A binder for this helix-turn-helix domain protein from Desulfovibrionaceae faced a mixed surface: a few hydrophobic side chains set among acidic and basic ones, with stretches of loop alongside. Covering such a site displaces water, so any polar group that gets buried needs a new partner.

Target sequence: MKRDGNKIRAWMVERRISVSDVARSAGISRSMVSETIHGRRNNRKALRALIEVGCPEKLLSLPEDLQGQQAA

Starting nanobody (VHH): EVQLVESGGGLVQPGGSLRLSCAASGFKFRIYYMSWVRQAPGKGLEWIGRIDNGDDIKYNPSLKSLVTISRDNSKNTLYLQMNSLRAEDTATYYCARQTPRSRPFDGIWGQGTTVTVSS

Structure prediction before any mutation:
Amino acid sequence: MKRDGNKIRAWMVERRISVSDVARSAGISRSMVSETIHGRRNNRKALRALIEVGCPEKLLSLPEDLQGQQAA
Amino acid sequence: EVQLVESGGGLVQPGGSLRLSCAASGFKFRIYYMSWVRQAPGKGLEWIGRIDNGDDIKYNPSLKSLVTISRDNSKNTLYLQMNSLRAEDTATYYCARQTPRSRPFDGIWGQGTTVTVSS
């Protein structure tokens, strides 16, 4: 299903993680991160960066090739 | 350049306490999960615990009474407090930037600091 961008953003705010933090971590623009969070894109660098900082994977609606990794 | 540098190891007597530090640079320390791992001579890697970016901590159950993990985000520093040390705690201790996935050893980690517990 679609990515729930509001829940992802709420989680980020709770952890004091900005879109800019994810963009810098991923080496991409802030707009690409924002569009991925809201489900308009599936940028894999943005998704990996969100995983690395602990965003719950169930919120991310990962593409099938990224779903091969088990998450608790 | 991402770097993790452990310090604070040394020789300590049984029953003693020791605080290890891990200085992080080259990345935004506050937003990553961090962990401690150790390796005793001739043994495999043993996960000690991890601290997330909201200061929630998970410990290896067999070490829970021995150790306390903390972090100081203003100093980009991770800490491991160890108490009531015994000879079996002799090991090289590593800090690591951990992904939240189930394999704490897949990330970046330092050169380690050696703790020797001996009379």

All structures and effects on binding here were computed by structure prediction, not measured. Numbering runs sequentially along each chain, not by an antibody scheme. Mutations were always in the binder, and each variant was built on and compared with the baseline, the best design up to that point.

## Variant 1: I31T+P100L

I31 in CDR1 rested against target I17 and V53, and P100 in CDR3 against target E52 and G54. With I31T+P100L in place, predicted binding fell sharply. No reliable pose emerged. Threonine may have been too polar for that hydrophobic pair, though leucine could share the blame.

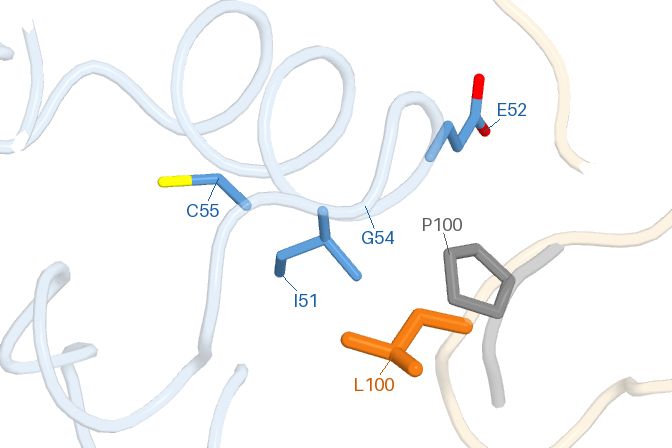
P100L near target E52 and G54, with the old side chain gray, the new one orange and target residues blue. Dashes in these pictures mark polar contacts in a single prediction; the text goes by what most predictions agree on, which may be fewer bonds.

## Variant 2: R30Y+N53Y

R30 in CDR1 hydrogen-bonded to the backbone of target R15 and R16, while N53 in CDR2 bonded to target R15 and the V53 backbone. With R30Y+N53Y, the binder was predicted to bind far less avidly. The complex could not be placed with confidence, plausibly because bulky rings could not reproduce those directional bonds.

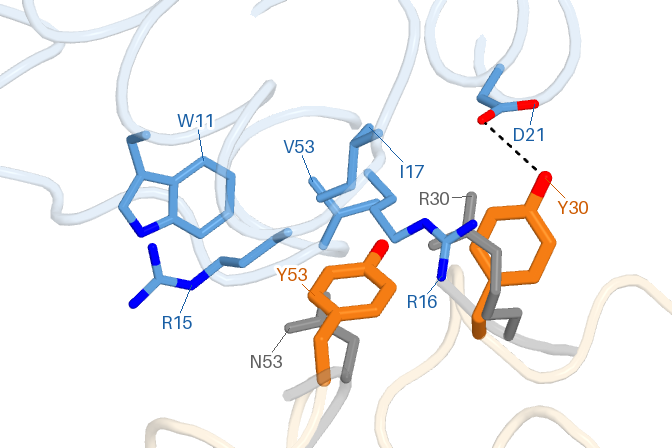
R30Y and N53Y near target R15, R16 and V53.

## Variant 3: R30N+I31F

This pair changed R30, which held the target's loop backbone, and I31, which covered target I17 and V53. What R30N+I31F did, basically, was slash predicted binding. No dependable pose was found. Asparagine may have been too short, or phenylalanine too large.

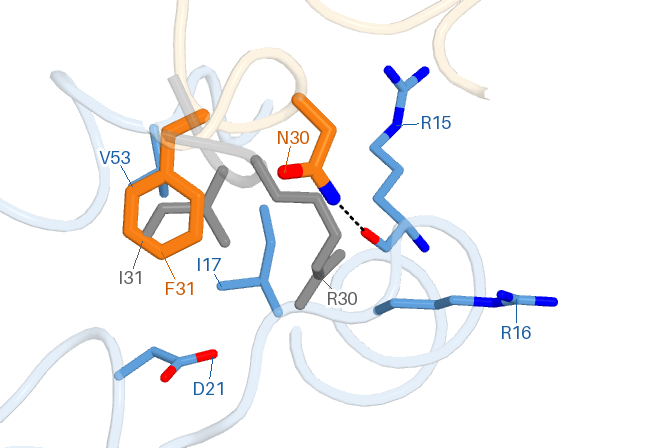
R30N and I31F near target R16, I17 and V53.

## Variant 4: P100Y+D106P

In CDR3, P100 touched target E52 and G54, whereas D106 had no lasting contact. With P100Y+D106P in place, predicted binding rose, and this became the baseline.

In a shifted pose, Y100 lay against target R48, I51, E52, L66 and Q69, hydrogen-bonding to E52 through its own backbone and also to the target's D65 backbone. Binder Q98 gained a bond to the target's I51 backbone, while binder R101 lost its salt bridge to target E57. P106 made no steady contact but may have shaped the loop, so either mutation could have helped.

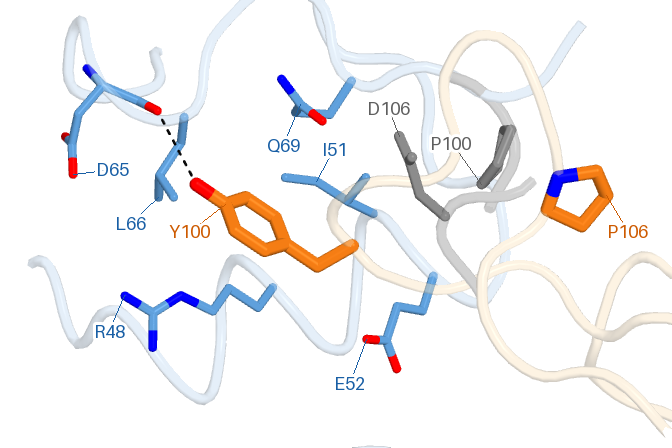
P100Y and D106P near target R48, I51 and E52, with the old binder overlaid on the new pose.

## Variant 5: K28I+Q98V

K28 in CDR1 formed a salt bridge with target D21; Q98 in CDR3 bonded to the backbone of target I51 and E52 and touched A71. With K28I+Q98V, the binder was expected to bind much as before, so the baseline stayed. I28 leaned on target D21 and R24, and V98 only grazed E52. Binder R30 took over the D21 salt bridge, perhaps offsetting the lost bonds.

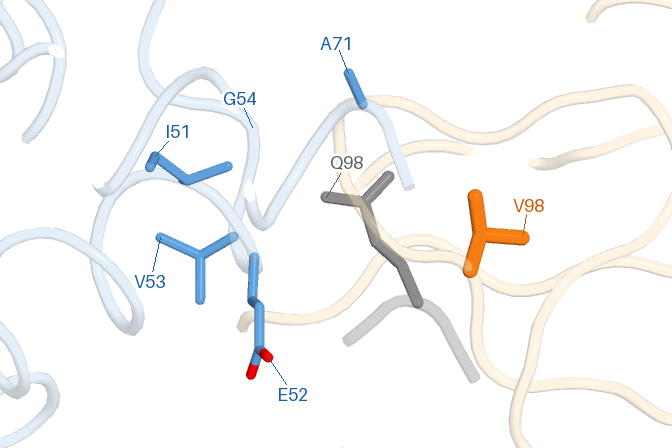
Q98V near target I51, E52 and A71.

## Variant 6: R50I+S102K

R50 in CDR2 bonded to the backbone of target A72, and S102 in CDR3 brushed target Q69. What R50I+S102K did was reduce predicted binding. I50 lost steady contact, K102 only skimmed the target's tail, and the pose moved, breaking binder Q98's bond to target I51. The lost backbone bonds may have accounted for the drop.

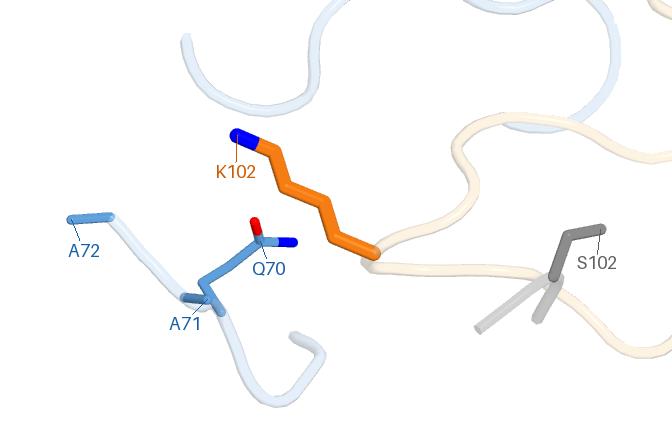
S102K near target Q70, A71 and A72, with the old binder overlaid on the new pose.

## Variant 7: Y32A+Y33E

In CDR1, Y32 hydrogen-bonded to target S25 and covered E52 and V53, while Y33 covered target V53 and G54. With Y32A+Y33E in place, computed binding fell steeply, leaving no trustworthy pose. Removing both rings probably cost packing, and the glutamate may have been repelled by target E52.

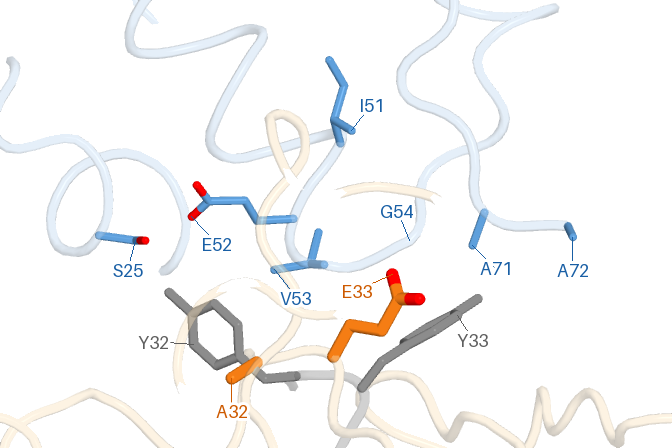
Y32A and Y33E near target S25, E52, V53 and G54.

## Variant 8: I31P+Y100A

I31 sat against target I17, D21 and V53, and Y100 spread over a patch including target I51 and E52. With I31P+Y100A, the binder was predicted to bind much less avidly. Its position was uncertain. Proline may have distorted CDR1, while alanine offered little to replace the ring.

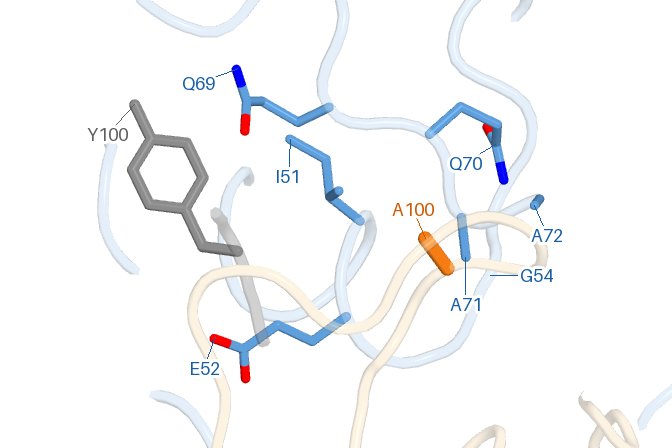
Y100A near target I51, E52 and Q69, with the variant overlaid on the earlier pose.

## Variant 9: K58S+Q98T

K58 in CDR2 scarcely reached target A72, and Q98 bonded to the backbone of target I51 and E52. Basically, K58S+Q98T left predicted binding as it was, and neither mutation was kept. S58 had no stable contact and T98 grazed target E52. As the pose shifted, binder Y100 found target G54 and the C55 backbone, possibly compensating.

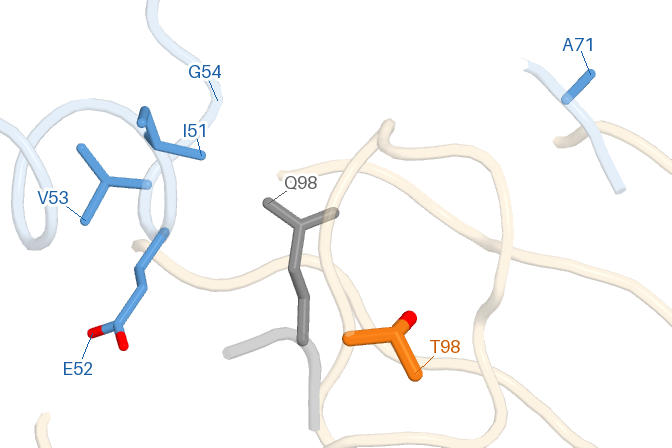
Q98T near target I51, E52 and A71.

## Variant 10: R30T+R101L

R30 held the backbone of target R15 and R16, while R101 in CDR3 only brushed target Q69. With R30T+R101L in place, modelled binding dropped sharply, and no convincing pose remained. Threonine probably lacked arginine's reach, but two positive charges went at once, so the cause stayed open.

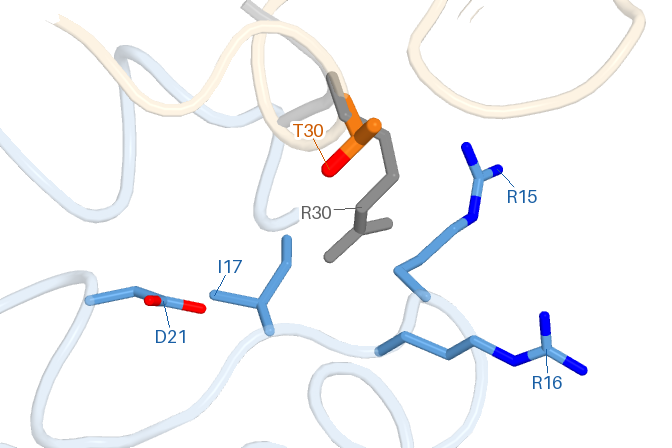
R30T near target R15, R16 and D21.

## Variant 11: K28I+Y32R

K28 paired with target D21, and Y32 touched target S25, E52 and V53. With K28I+Y32R, the binder was predicted to bind more avidly, and both mutations joined the baseline.

I28 packed against target D21 and R24. R32 formed a salt bridge with target E52, replacing one from binder R97, and binder R30 traded its bond to target R15 for a bridge to D21. The new charge pairing may have suited these two acids better, though neither mutation was tested alone.

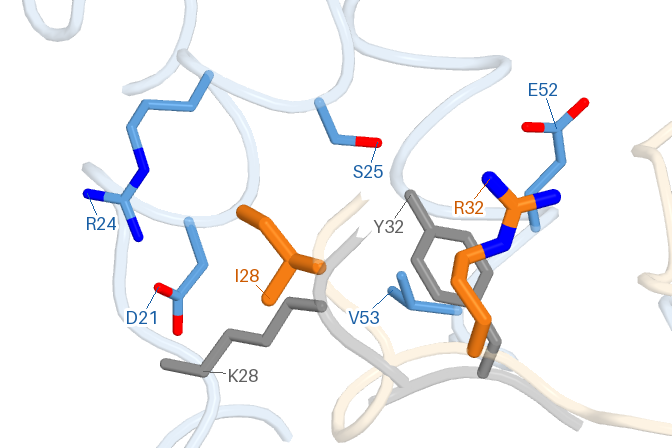
K28I and Y32R near target D21, R24 and E52.

## Variant 12: I28Y+Y100R

I28 lay on target D21 and R24; Y100 now bonded to target R48 and touched I51 and Q69. What I28Y+Y100R did was lower predicted binding. Yet Y28 hydrogen-bonded to target R24, and R100 bridged to target E57 and bonded to the L66 backbone. These reasonable-looking contacts did not explain the loss.

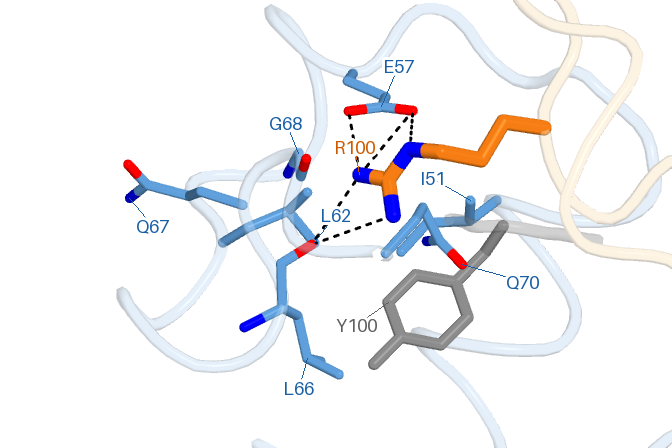
Y100R near target I51, E57 and L66, with the old binder overlaid on the new pose.

## Variant 13: I28T+Q98V

I28 covered target D21 and R24, while Q98 by now only skimmed target A71 and A72. With I28T+Q98V in place, predicted binding fell. T28 hardly reached target R24, and V98 had no consistent partner. Lost packing at position 28 seemed the likelier cause.

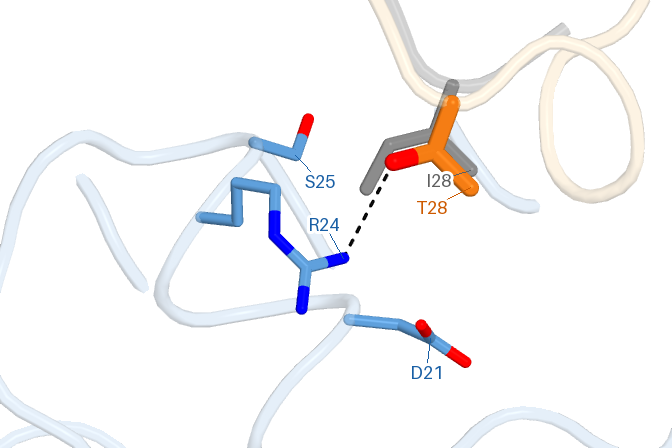
I28T near target D21, R24 and S25.

## Variant 14: I31M+Y33K

I31 nestled among target I17, D21 and V53, and Y33 lay over target V53 and G54. With I31M+Y33K, the binder was expected to bind far less avidly. No clear pose resulted. Two flexible chains, one of them charged, may have fitted this largely nonpolar patch poorly.

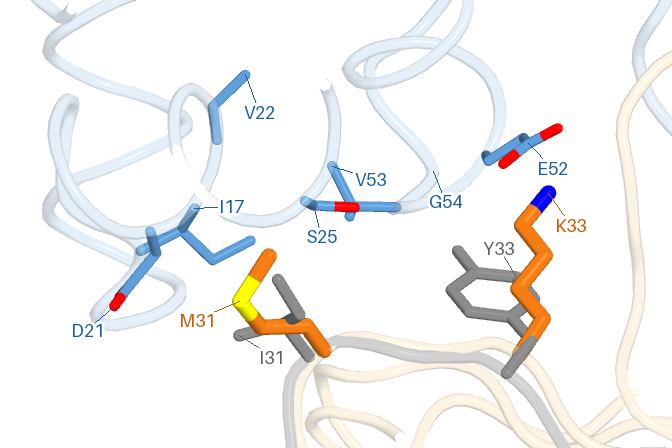
I31M and Y33K near target I17, V53 and G54.

## Variant 15: R32Y+Q98S

R32 bridged to target E52, and Q98 brushed target A71 and A72. In effect, R32Y+Q98S left computed binding level, and the baseline stood. Y32 packed against target E52 and V53, S98 grazed E52, and binder Y100 gained contacts with target G54 and C55. Packing apparently could substitute for the salt bridge here.

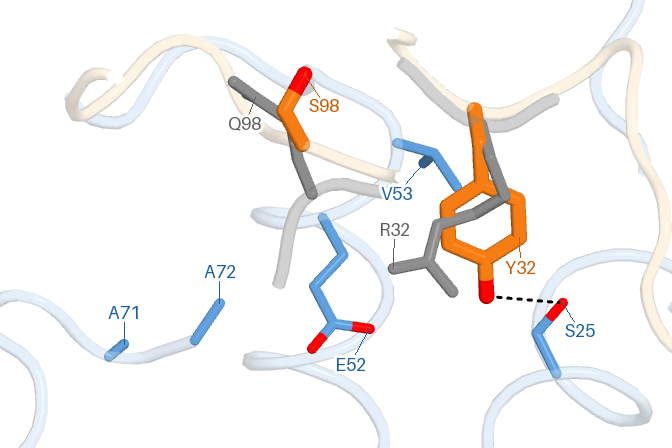
R32Y and Q98S near target E52, V53 and A71.

## Variant 16: I28Y+R32W

I28 rested on target D21 and R24, and R32 paired with target E52. With I28Y+R32W in place, predicted binding plunged. There was no reliable pose to inspect, but two large rings may have crowded CDR1 against the target's helices.

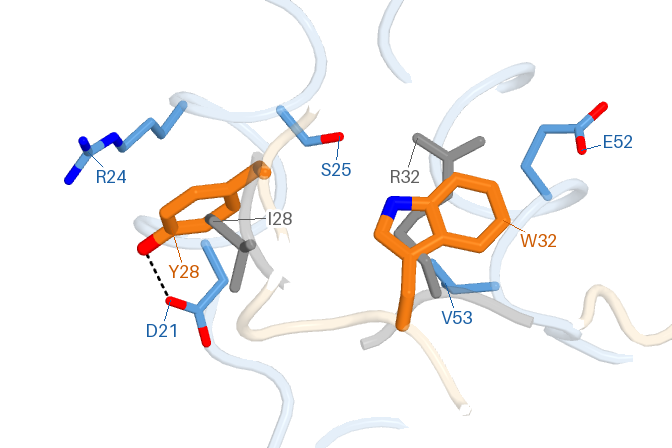
I28Y and R32W near target D21, R24 and E52.

## Variant 17: R32F+D52L

Both old residues made salt bridges: binder R32 to target E52, and binder D52, in CDR2, to target R15. With R32F+D52L, the binder was predicted to bind much less avidly.

F32 packed against target E52 and V53, and L52 against R15. Binder N53 lost both its hydrogen bonds and R30 its bond to target R16, although binder R101 regained target E57. Since tyrosine had been tolerated at position 32, disruption of the polar network around target R15 was the likelier problem.

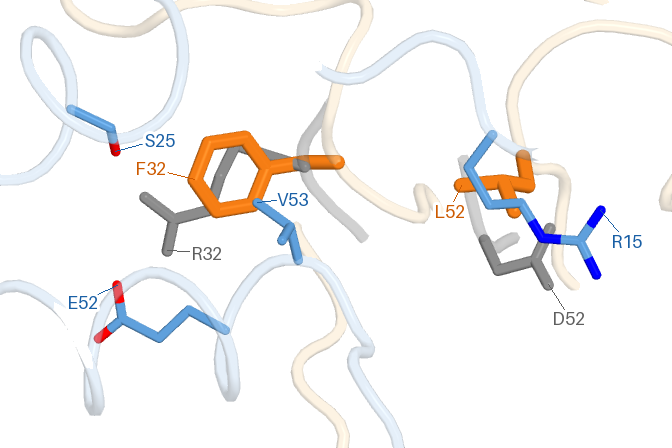
R32F and D52L near target R15, E52 and V53.

## Variant 18: Q98V+Y100P

Q98 barely met the target's tail, while Y100 bonded to target R48 and touched I51 and Q69. What Q98V+Y100P did was boost predicted binding, making this the baseline.

The pose shifted, with V98 grazing target E52 and the restored P100 sitting on G54. Binder T99 reached target A71, and binder R101 recovered its packing on target I51 and its bridge to E57. The pair may have helped by positioning these neighbours.

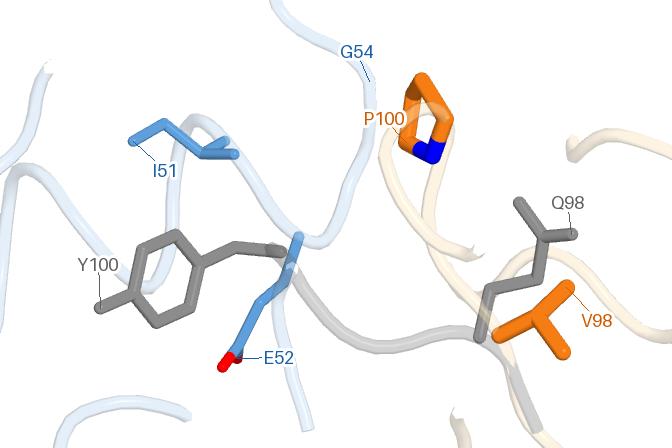
Q98V and Y100P near target I51, E52 and G54, with the old binder overlaid on the new pose.

## Variant 19: I31Y+R101K

I31 still touched target I17, D21 and V53. R101 bridged to target E57, lay along I51, G68 and Q69, and bonded to the L66 and Q69 backbone. With I31Y+R101K in place, predicted binding fell sharply, with no credible pose. Tyrosine may have been too bulky, and lysine, despite its charge, may have missed arginine's multiple hydrogen bonds.

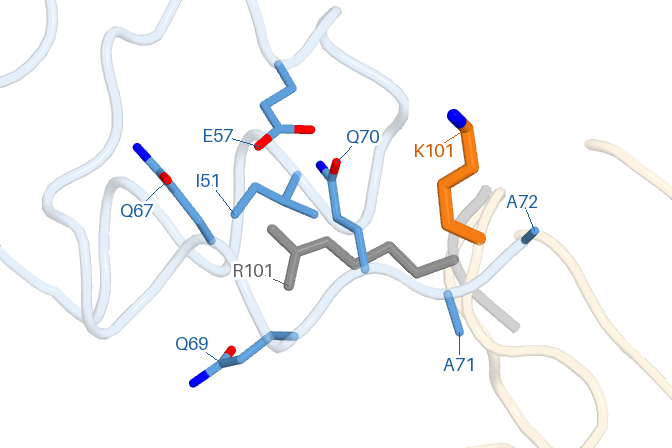
R101K near target I51, E57 and Q69.

## What the predictions favored

Variant 18 was the best overall, with far better predicted binding than the start and a confidently modelled interface. Its net changes were K28I+Y32R+Q98V+D106P.

Final sequence: EVQLVESGGGLVQPGGSLRLSCAASGFIFRIRYMSWVRQAPGKGLEWIGRIDNGDDIKYNPSLKSLVTISRDNSKNTLYLQMNSLRAEDTATYYCARVTPRSRPFPGIWGQGTTVTVSS

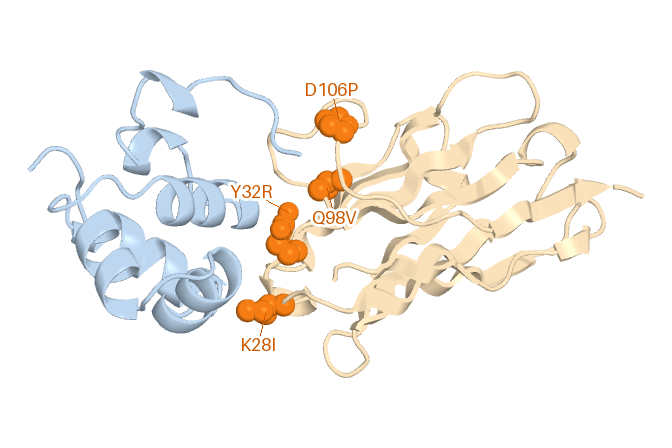
The final complex, with the target pale blue, the binder pale orange and side chains differing from the start as orange spheres.

Because mutations came in pairs, the preferences at single positions remained inferences. In CDR1, the predictions favored isoleucine at 28 against target D21 and R24, arginine at 30 to reach target D21 and the R16 backbone, and isoleucine at 31 on target I17 and V53. Position 32 suited arginine or tyrosine facing target E52, and 33 a tyrosine over target G54.

In CDR2, they favored the short polar D52 and N53 around target R15. In CDR3, they favored V98, P100 and P106 together, with R101 reaching target E57 and the tail's backbone.

The changes to avoid, going by the predictions, were replacing binder R30 or I31, putting a charge at 33, placing large rings at both 28 and 32, and giving target R15 a hydrophobic partner in place of an acid.